# Reshaping a minibinder against a bacterial HPt domain

The target, a bacterial HPt domain-containing protein, offers a site with mixed chemistry. Its N-terminal helix exposes aliphatic and aromatic side chains flanked by acids, while a neighboring stretch presents glycine backbone and hydroxyl groups. A binder has to cover nonpolar surface while finding partners for the polar groups it takes out of water.

Target sequence: MVDFNEILSNLRNEYIQQVGKDISLLISRLKEGSFDEPDLRNIAHKIRGSAGTYGIPELSELAAKAEDELKKEKPSGELLKQIGEEMEKLYDKLKIGDKK

Starting minibinder, 93 residues: NSSSSSSDSSDADKNQKKFIRRLGKQIKKHAEDNPDLKEQAIDFLKDQIKHIKKRVKDDPDNEDLKEIFEQLKEIFKNLAPDAYEDFMYLLLN

Predicted starting complex, target first:
């Protein structure tokens, strides 16, 4: 009777509460095209490393793209903005889905 | 406090270990009476083991990722030992 997706959804709610501030901060900074903040790479690294295991691999992939771009000598502000917009759409869907 | 950035990475990995431990408990609790849940959990574990193996390769000094890798394998092995052996053979060859 219990569905595996229900288990993931319940556990994912805890993930969003624990790292939701970091996700929102990353989204906001990426949408601004910001890239000269050392903490931003660390935030992207944290999300990259954990989101896929929580059952949200698309968020991990977007965070990986952001981290890789932020590591470049000349990051593209336009690409960072695009990544931030995609992350925002995904994060909004996660919040709606978790509310049920 | 610039050196605490490395500690923040460790905190995220600790949260991931807690998530995996709790997921393993839920799978163990429900899978015996739920064949569909068991199959969905196996598919999920296969995907996660592949992803974590890649991340351990990219960050070989990260002990938390190595521990997550072992936790995922242990959950899969306990859940479905024959499927686990088949998967690990294919993964490593």
């Amino acid at each position: 009777m219990v569905d595996f997706n229900e288990i993931l959804s319940n556990l994912r709610n805890e993930y969003i509460q624990q790292v939701g501030k970091d996700i929102s901060l990353l989204i906001s900074r990426l949408k601004e095209g910001s890239f000269d903040e050392p903490d931003l790479r660390n935030i992207a690294h944290k999300i990259r490393g954990s989101a896929g295991t929580y059952g949200i691999p698309e968020l991990s992939e977007l965070a990986a793209k952001a981290e890789d771009e932020l590591k470049k000598e000349k990051p593209s502000g336009e690409l960072l903005k695009q990544i931030g917009e995609e992350m925002e759409k995904l994060y909004d869907k996660l919040k709606i889905g978790d509310k049920k | 406090n610039s050196s605490s950035s490395s500690s923040d990475s460790s905190d995220a990995d600790k949260n991931q270990k807690k998530f995996i431990r709790r997921l393993g408990k839920q799978i163990k609790k429900h899978a015996e009476d739920n064949p569909d849940l068991k199959e969905q959990a196996i598919d999920f574990l296969k995907d996660q083991i592949k992803h974590i193996k890649k991340r351990v390769k990219d960050d070989p000094d990260n002990e938390d990722l190595k521990e997550i890798f072992e936790q995922l394998k242990e959950i899969f092995k306990n859940l479905a030992p024959d499927a686990y052996e088949d998967f690990m053979y294919l993964l490593l060859n």

Nothing here is measured in a lab; every structure and outcome is a computed prediction.

At the start, the binder's first two helices make the contacts. Binder Leu23, Ile27, Leu37, Ala41 and Phe44 gather around target Phe4, while binder Gln16, Phe19, Ile20 and Gln48 meet target Thr53. All changes are in the binder, and each mutant is built on the baseline, the best design up to that point.

## Around target Phe4 and Ile7

Mutant 1 carries A12G, I20V and F44R. Its complex with the target is predicted to be far weaker than the baseline's. In the baseline, binder Ala12 rests against target Lys46, Ile20 against target Thr53, and Phe44 against target Phe4 and Leu8. The mutant cannot be placed reliably, so its contacts are unknown. Trimming two side chains and putting a charge beside nonpolar ones could each contribute.

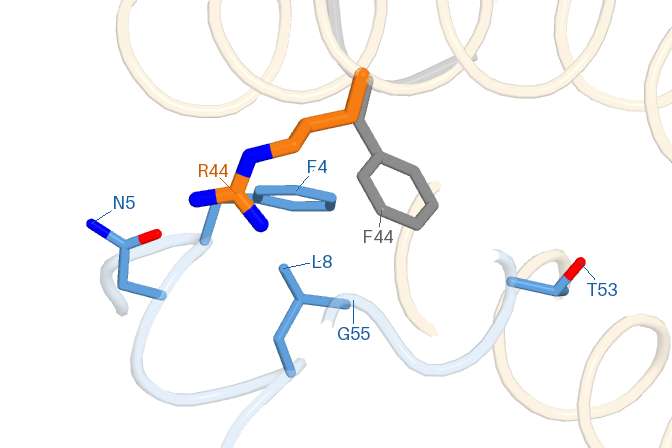
F44R is laid onto the earlier design's pose near target Phe4 and Leu8, with the old side chain gray, the new one orange and target residues blue. Here and below, any dashes link polar atoms that lie close in one sampled model; some don't hold up in repeat predictions, and the text doesn't count them.

Mutant 2 carries Q26F, I52M and R55Q. Next to the baseline, it is predicted to bind worse. Binder Gln26 originally lies against target Ile7, Arg55 grazes target Gly49, and Ile52 has no lasting contact. A phenyl ring might seem suited to an isoleucine neighbor, but no dependable arrangement emerges to explain the loss.

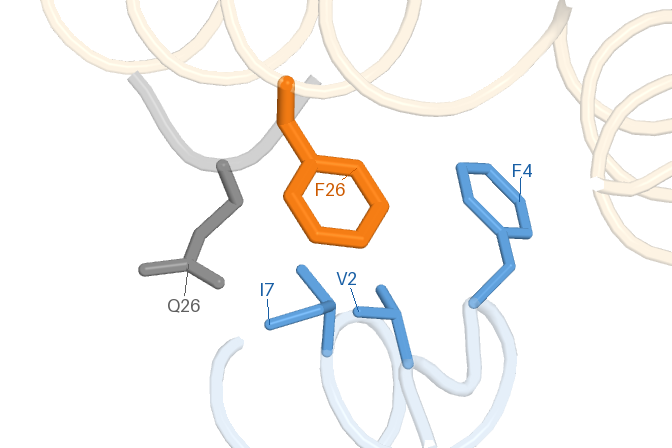
Q26F is shown with target Val2, Phe4 and Ile7.

Mutant 3 carries D8E, L37R and I52A. Assessed for binding, it is computed to hold the target far less strongly than the baseline. Of the replaced residues, only Leu37 has steady contacts, with target Asp3, Phe4 and Ile7. The new complex is uncertain, but any attraction between arginine and the aspartate may be too little to repay the lost nonpolar cover.

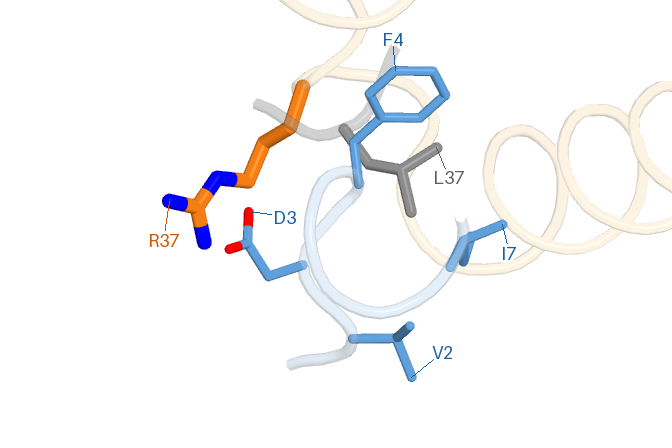
L37R is laid onto the earlier design's pose beside target Val2, Asp3, Phe4 and Ile7.

## Helix 1 and the target's polar groups

Mutant 4 carries Q16E, K25R and L37F. The modelled complex is far tighter than the baseline's. Binder Gln16 hydrogen-bonds to target Thr53 and the Gly49 backbone; Glu16 instead bonds to target Ser50 and Thr53 and also lies against Tyr54. A carboxylate is a good acceptor for such hydroxyls. Binder Phe37 keeps the leucine's partners and adds target Val2, while Arg25 makes no steady contact. Elsewhere, binder Asn15 picks up target Tyr15 and Gln18.

Both Glu16 and Phe37 are plausible contributors, though neither is tested alone. All three changes pass into the new baseline.

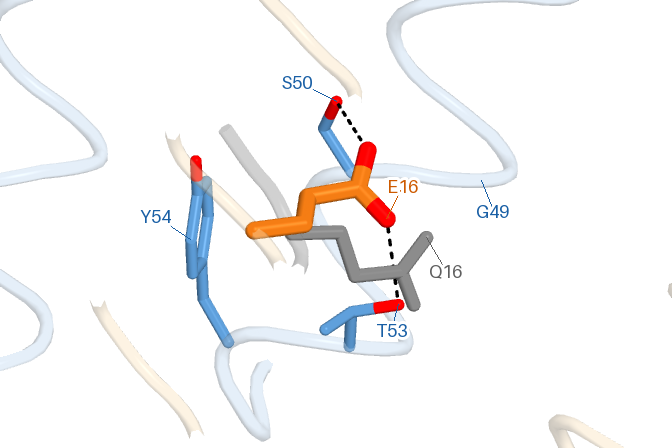
Q16E is shown with target Gly49, Ser50, Thr53 and Tyr54.

Mutant 5 carries N15R, E16Q and Q40K. Compared with the baseline, its predicted binding is far worse. Binder Arg15 gives up the asparagine's contacts with target Tyr15 and Gln18 and only brushes Tyr54. Binder Gln16 still touches target Thr53 but lacks the glutamate's hydrogen bonds. A new salt bridge from binder Lys40 to target Asp3 apparently fails to compensate.

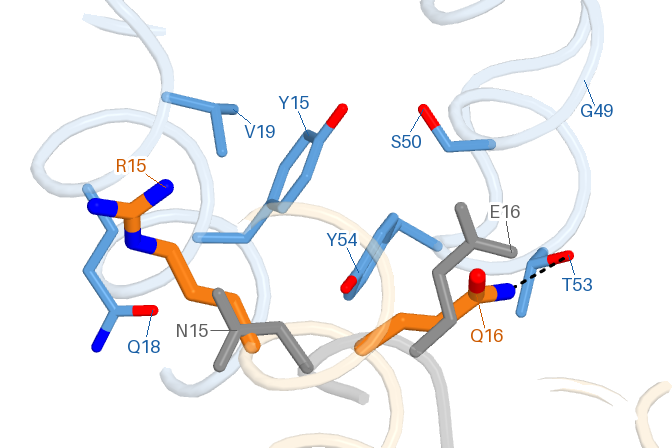
E16Q and N15R are shown with target Tyr15, Gln18, Ser50, Thr53 and Tyr54.

Mutant 6 carries N15R and I52N. It is expected to bind less strongly than the baseline. Binder Asn52 turns a glancing contact with target Thr53 into a hydrogen bond, but Arg15 only skims target Gln18 and Tyr54, and binder Glu16 loses target Ser50. The polar contacts lost may outweigh those gained.

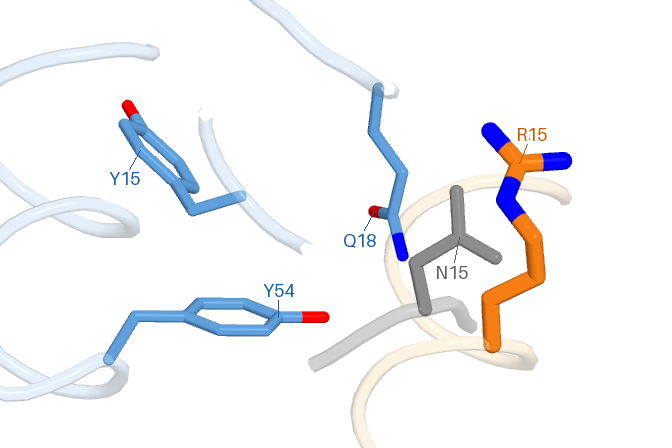
N15R is shown with target Tyr15, Gln18 and Tyr54.

Mutant 7 carries N15R, E16Q and Y84F. Its complex is predicted to be much looser than the baseline's. No trustworthy placement is found, and binder Tyr84, on helix 4, has no steady contact to lose. Both mutants combining N15R with E16Q fare worse than mutant 6, which hints that the glutamate matters, although their other changes differ.

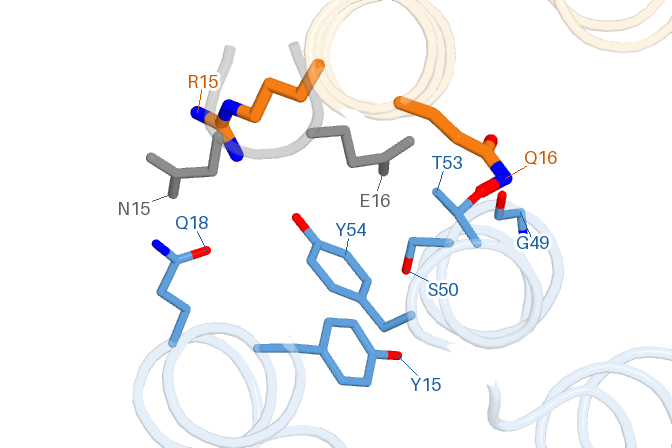
E16Q and N15R are shown near target Tyr15, Gln18, Ser50 and Thr53.

Mutant 8 carries F19Y, R22K and D58K. Against the baseline, it is computed to bind far worse. Binder Phe19 spans target Leu8, Leu11, Tyr15, Thr53 and Tyr54, whereas tyrosine keeps only Leu11 and Tyr54, perhaps because its hydroxyl fits poorly there. Binder Lys22 preserves the salt bridge to target Glu14 but loses the arginine's hydrogen bond to target Tyr15. Binder position 58 loses only a faint contact with target Arg48.

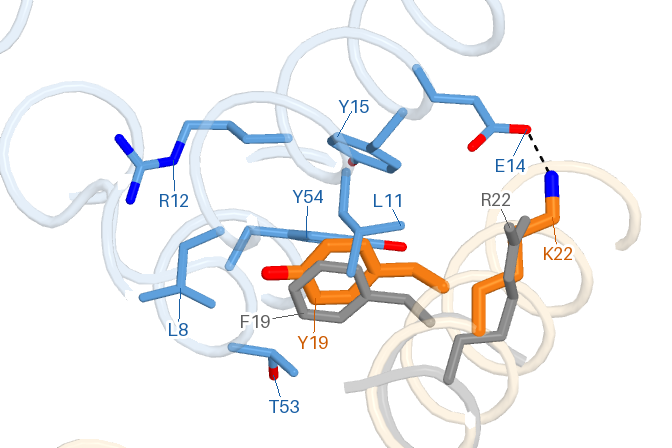
F19Y and R22K are shown with target Leu8, Leu11, Glu14, Tyr15 and Tyr54.

Mutant 9 carries E16T and F44I. Its predicted hold on the target is far weaker than the baseline's. The bound geometry is unresolved. Threonine may be too short to reach target Ser50 and Thr53, and isoleucine may not fill the ring's place against target Phe4, Leu8 and Gly55.

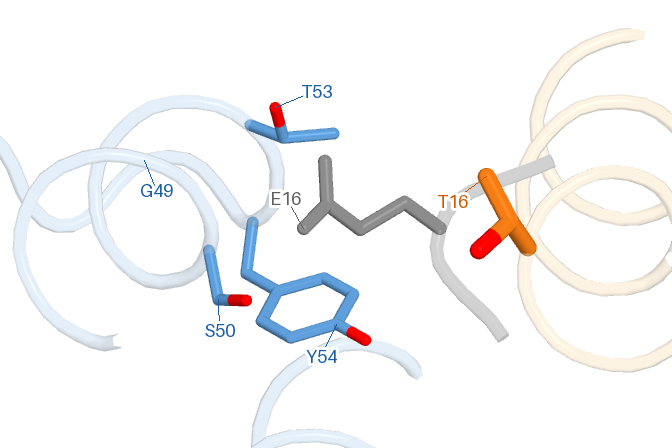
E16T is laid onto the earlier design's pose near target Gly49, Ser50, Thr53 and Tyr54.

## Along binder helix 2

Mutant 10 carries R22E, A41E and Q48R. The computed complex is far less tight than the baseline's. With no reliable placement, only the old contacts offer clues. R22E puts an acid opposite target Glu14, A41E puts another against target Phe4, and Q48R brings a long cation to where an amide bonds to the target's Gly52 backbone. Any of these could be costly.

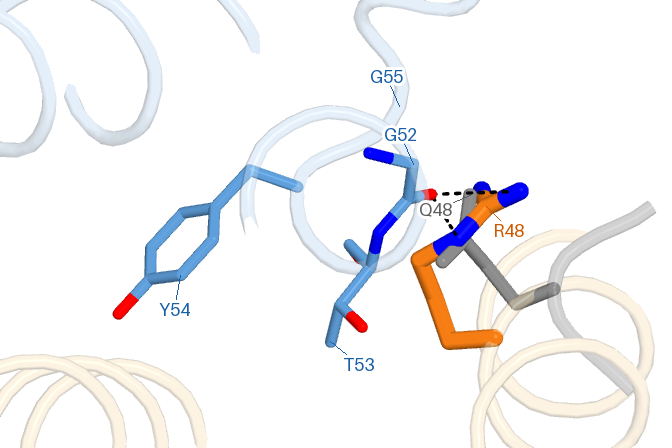
Q48R is shown with target Gly52, Thr53, Tyr54 and Gly55.

Mutant 11 carries I20K, F37Y and Q48A. Beside the baseline, it is predicted to bind much worse. Its position on the target is again uncertain. Lysine adds charge next to target Thr53, tyrosine adds a hydroxyl near target Val2 and Phe4, and alanine cannot make the side-chain hydrogen bond to target Gly52. Their effects cannot be separated.

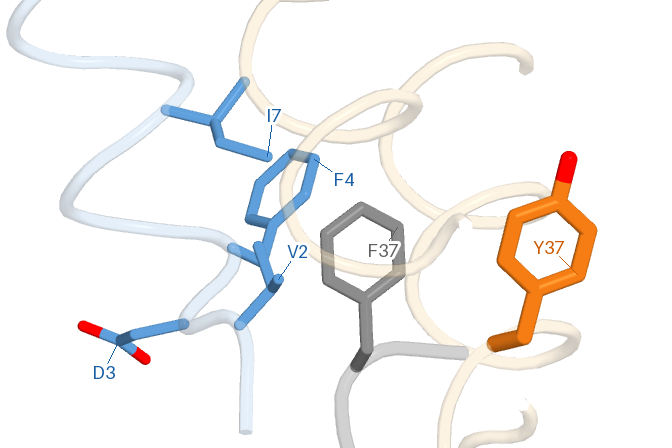
F37Y is laid onto the earlier design's pose beside target Val2, Asp3, Phe4 and Ile7.

Mutant 12 carries L23N and F37L. It is modelled as binding far less strongly than the baseline. No convincing arrangement appears. Leucine at binder position 37 is compatible with the starting complex, so suspicion falls on the polar Asn23 facing target Phe4 and Leu11, though losing the ring may also cost something.

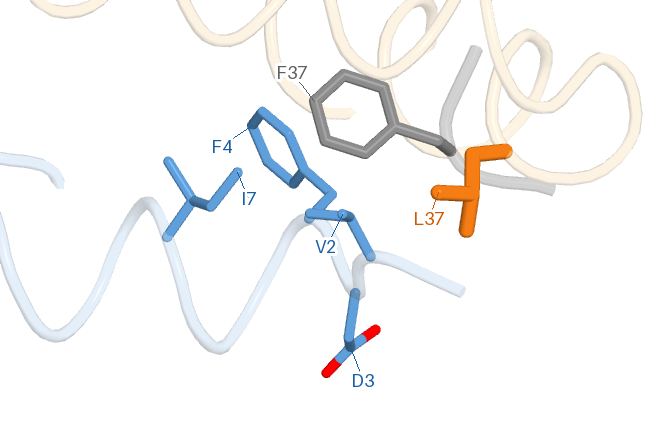
F37L is laid onto the earlier design's pose with target Val2, Asp3, Phe4 and Ile7.

Mutant 13 carries I27L and Q40L. Its complex is expected to be far weaker than the baseline's. Both positions touch target Phe4 before and after, so the local contacts do not explain the drop. Farther away, binder Asn15 loses target Tyr15 and Gln18, and binder Glu16 loses its bond to target Ser50, suggesting a shift in how the binder sits.

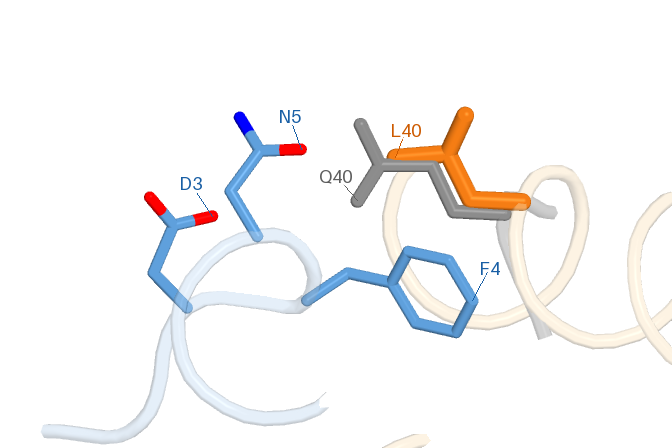
Q40L is shown with target Asp3, Phe4 and Asn5.

Mutant 14 carries N15R and Q48N. Next to the baseline, it is predicted to bind better. The shorter amide at binder position 48 moves its hydrogen bond from the backbone of target Gly52 to that of Thr53, and binder Ile52 settles against the same threonine. Binder Arg15 bonds to and lies along target Gln18. Binder Glu16 loses its bond to target Ser50, so that bond appears dispensable.

Since N15R also occurs in three losing mutants, Q48N or the pairing is the likelier cause, perhaps by letting helix 2 sit closer. Both changes join the baseline.

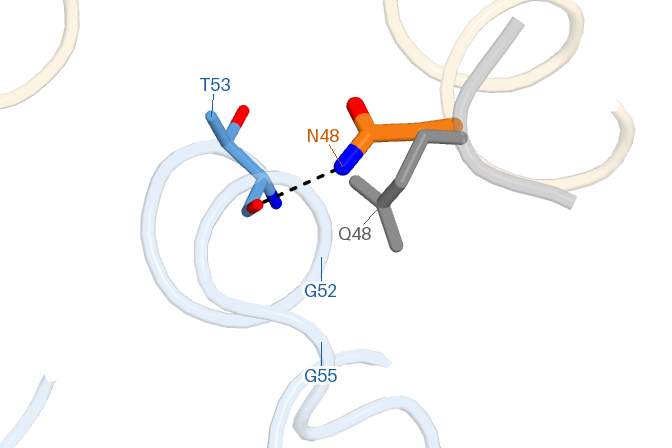
Q48N is shown with target Gly52, Thr53 and Gly55.

## Facing the target's N-terminal helix

Mutant 15 carries L23I and D86A. It is computed to bind less strongly than the new baseline. Binder Ile23 retains target Phe4 and Leu11 and adds Leu8, while position 86 has no steady contact either way. Binder Arg22 regains a salt bridge to target Glu14, and binder Phe44 loses target Gly55. These contacts offer no clear explanation; a β-branched side chain may suit the helix less well.

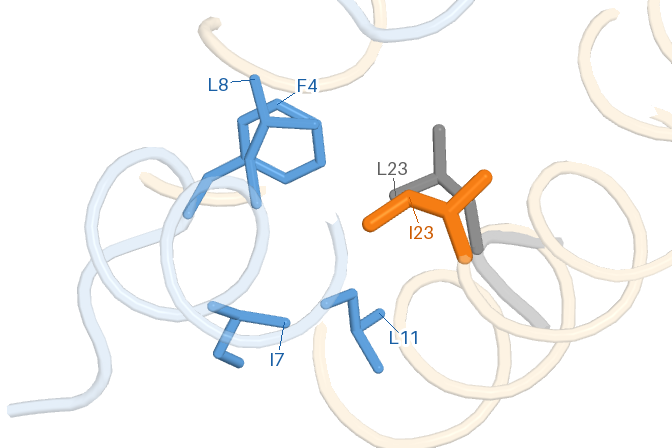
L23I is shown with target Phe4, Ile7, Leu8 and Leu11.

Mutant 16 carries Q26H, Q40D and D82K. The predicted complex is less tight than the baseline's. Binder His26 keeps target Ile7 and adds Leu11, and position 82 stays off the interface. Binder Asp40 still touches target Phe4 but brings a negative charge close to target Asp3, a plausible source of repulsion.

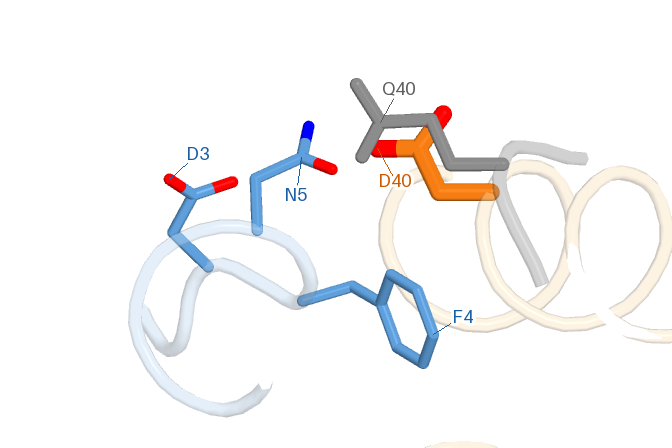
Q40D is shown with target Asp3, Phe4 and Asn5.

Mutant 17 carries I27V, K77R and D82K. Relative to the baseline, it is predicted to bind about equally well. Binder Val27 only just reaches target Phe4, and the other two positions have no steady contacts. The isoleucine's fuller contact seems to add little. The changes are not kept.

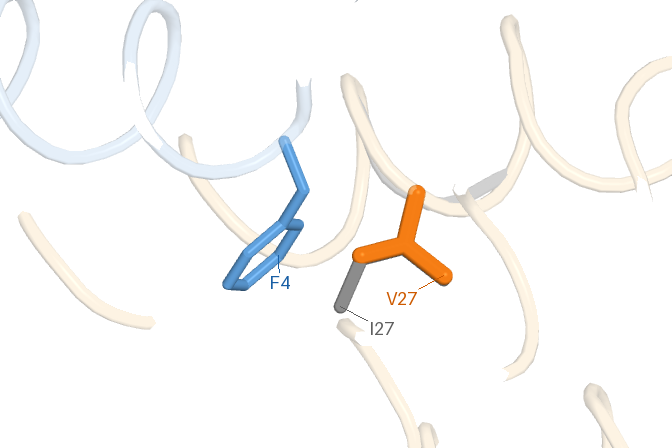
I27V is shown with target Phe4.

Mutant 18 carries Q26H and K38A. Its modelled binding is weaker than the baseline's. Binder His26 meets target Ile7 as glutamine does, and position 38 has no steady partner in either form, so the contacts leave the loss unexplained. Every mutant replacing binder Gln26 loses ground, but always alongside other changes.

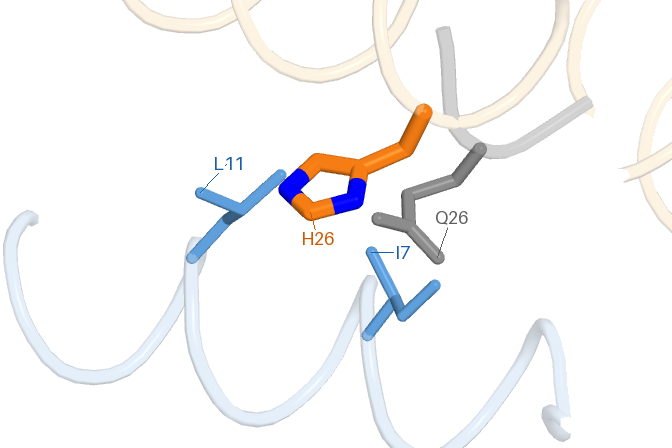
Q26H is shown with target Ile7 and Leu11.

## The whole interface

The best design is mutant 14, which differs from the start by N15R, Q16E, K25R, L37F and Q48N. It is predicted to bind far better than the starting design, and its interface is modelled with confidence.

Final sequence: NSSSSSSDSSDADKREKKFIRRLGRQIKKHAEDNPDFKEQAIDFLKDNIKHIKKRVKDDPDNEDLKEIFEQLKEIFKNLAPDAYEDFMYLLLN

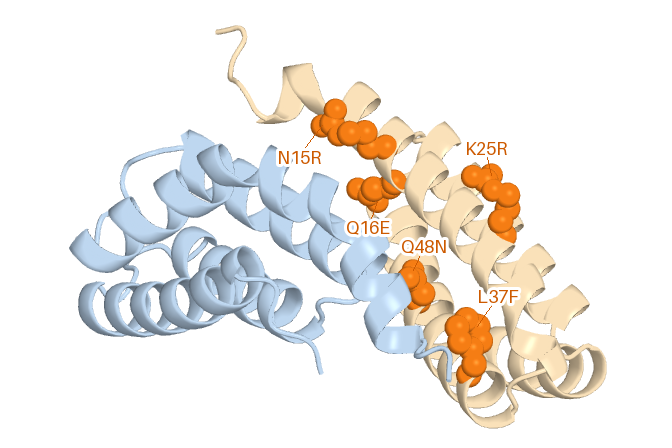
The final complex shows the target in pale blue and the binder in pale orange, with side chains that differ from the start as orange spheres.

The predictions favor a well-fitted nonpolar face over target Val2, Phe4, Ile7, Leu8 and Leu11. Binder Phe19, Leu23, Phe37 and Phe44 supply it, with a small Ala41 and either isoleucine or valine at position 27. At its edge, the favored designs retain glutamine at binder positions 26 and 40.

Around target Thr53, they favor polar groups of suitable reach: glutamate at binder position 16 for the hydroxyl and asparagine at 48 for the backbone, supported by binder Ile20 and Ile52. Binder His51 and Arg55 add hydrogen bonds to the target's Gly49 backbone. Binder Arg22 stays beside target Leu11, while binder Arg15 suits target Gln18 only in some combinations.

The predictions disfavor mutants that put charges, amides or hydroxyls into the nonpolar face, set acids opposite target Asp3 or Glu14, or remove the binder's Glu16 carboxylate. Because every mutant combines changes, these preferences are inferences about each position within its surroundings.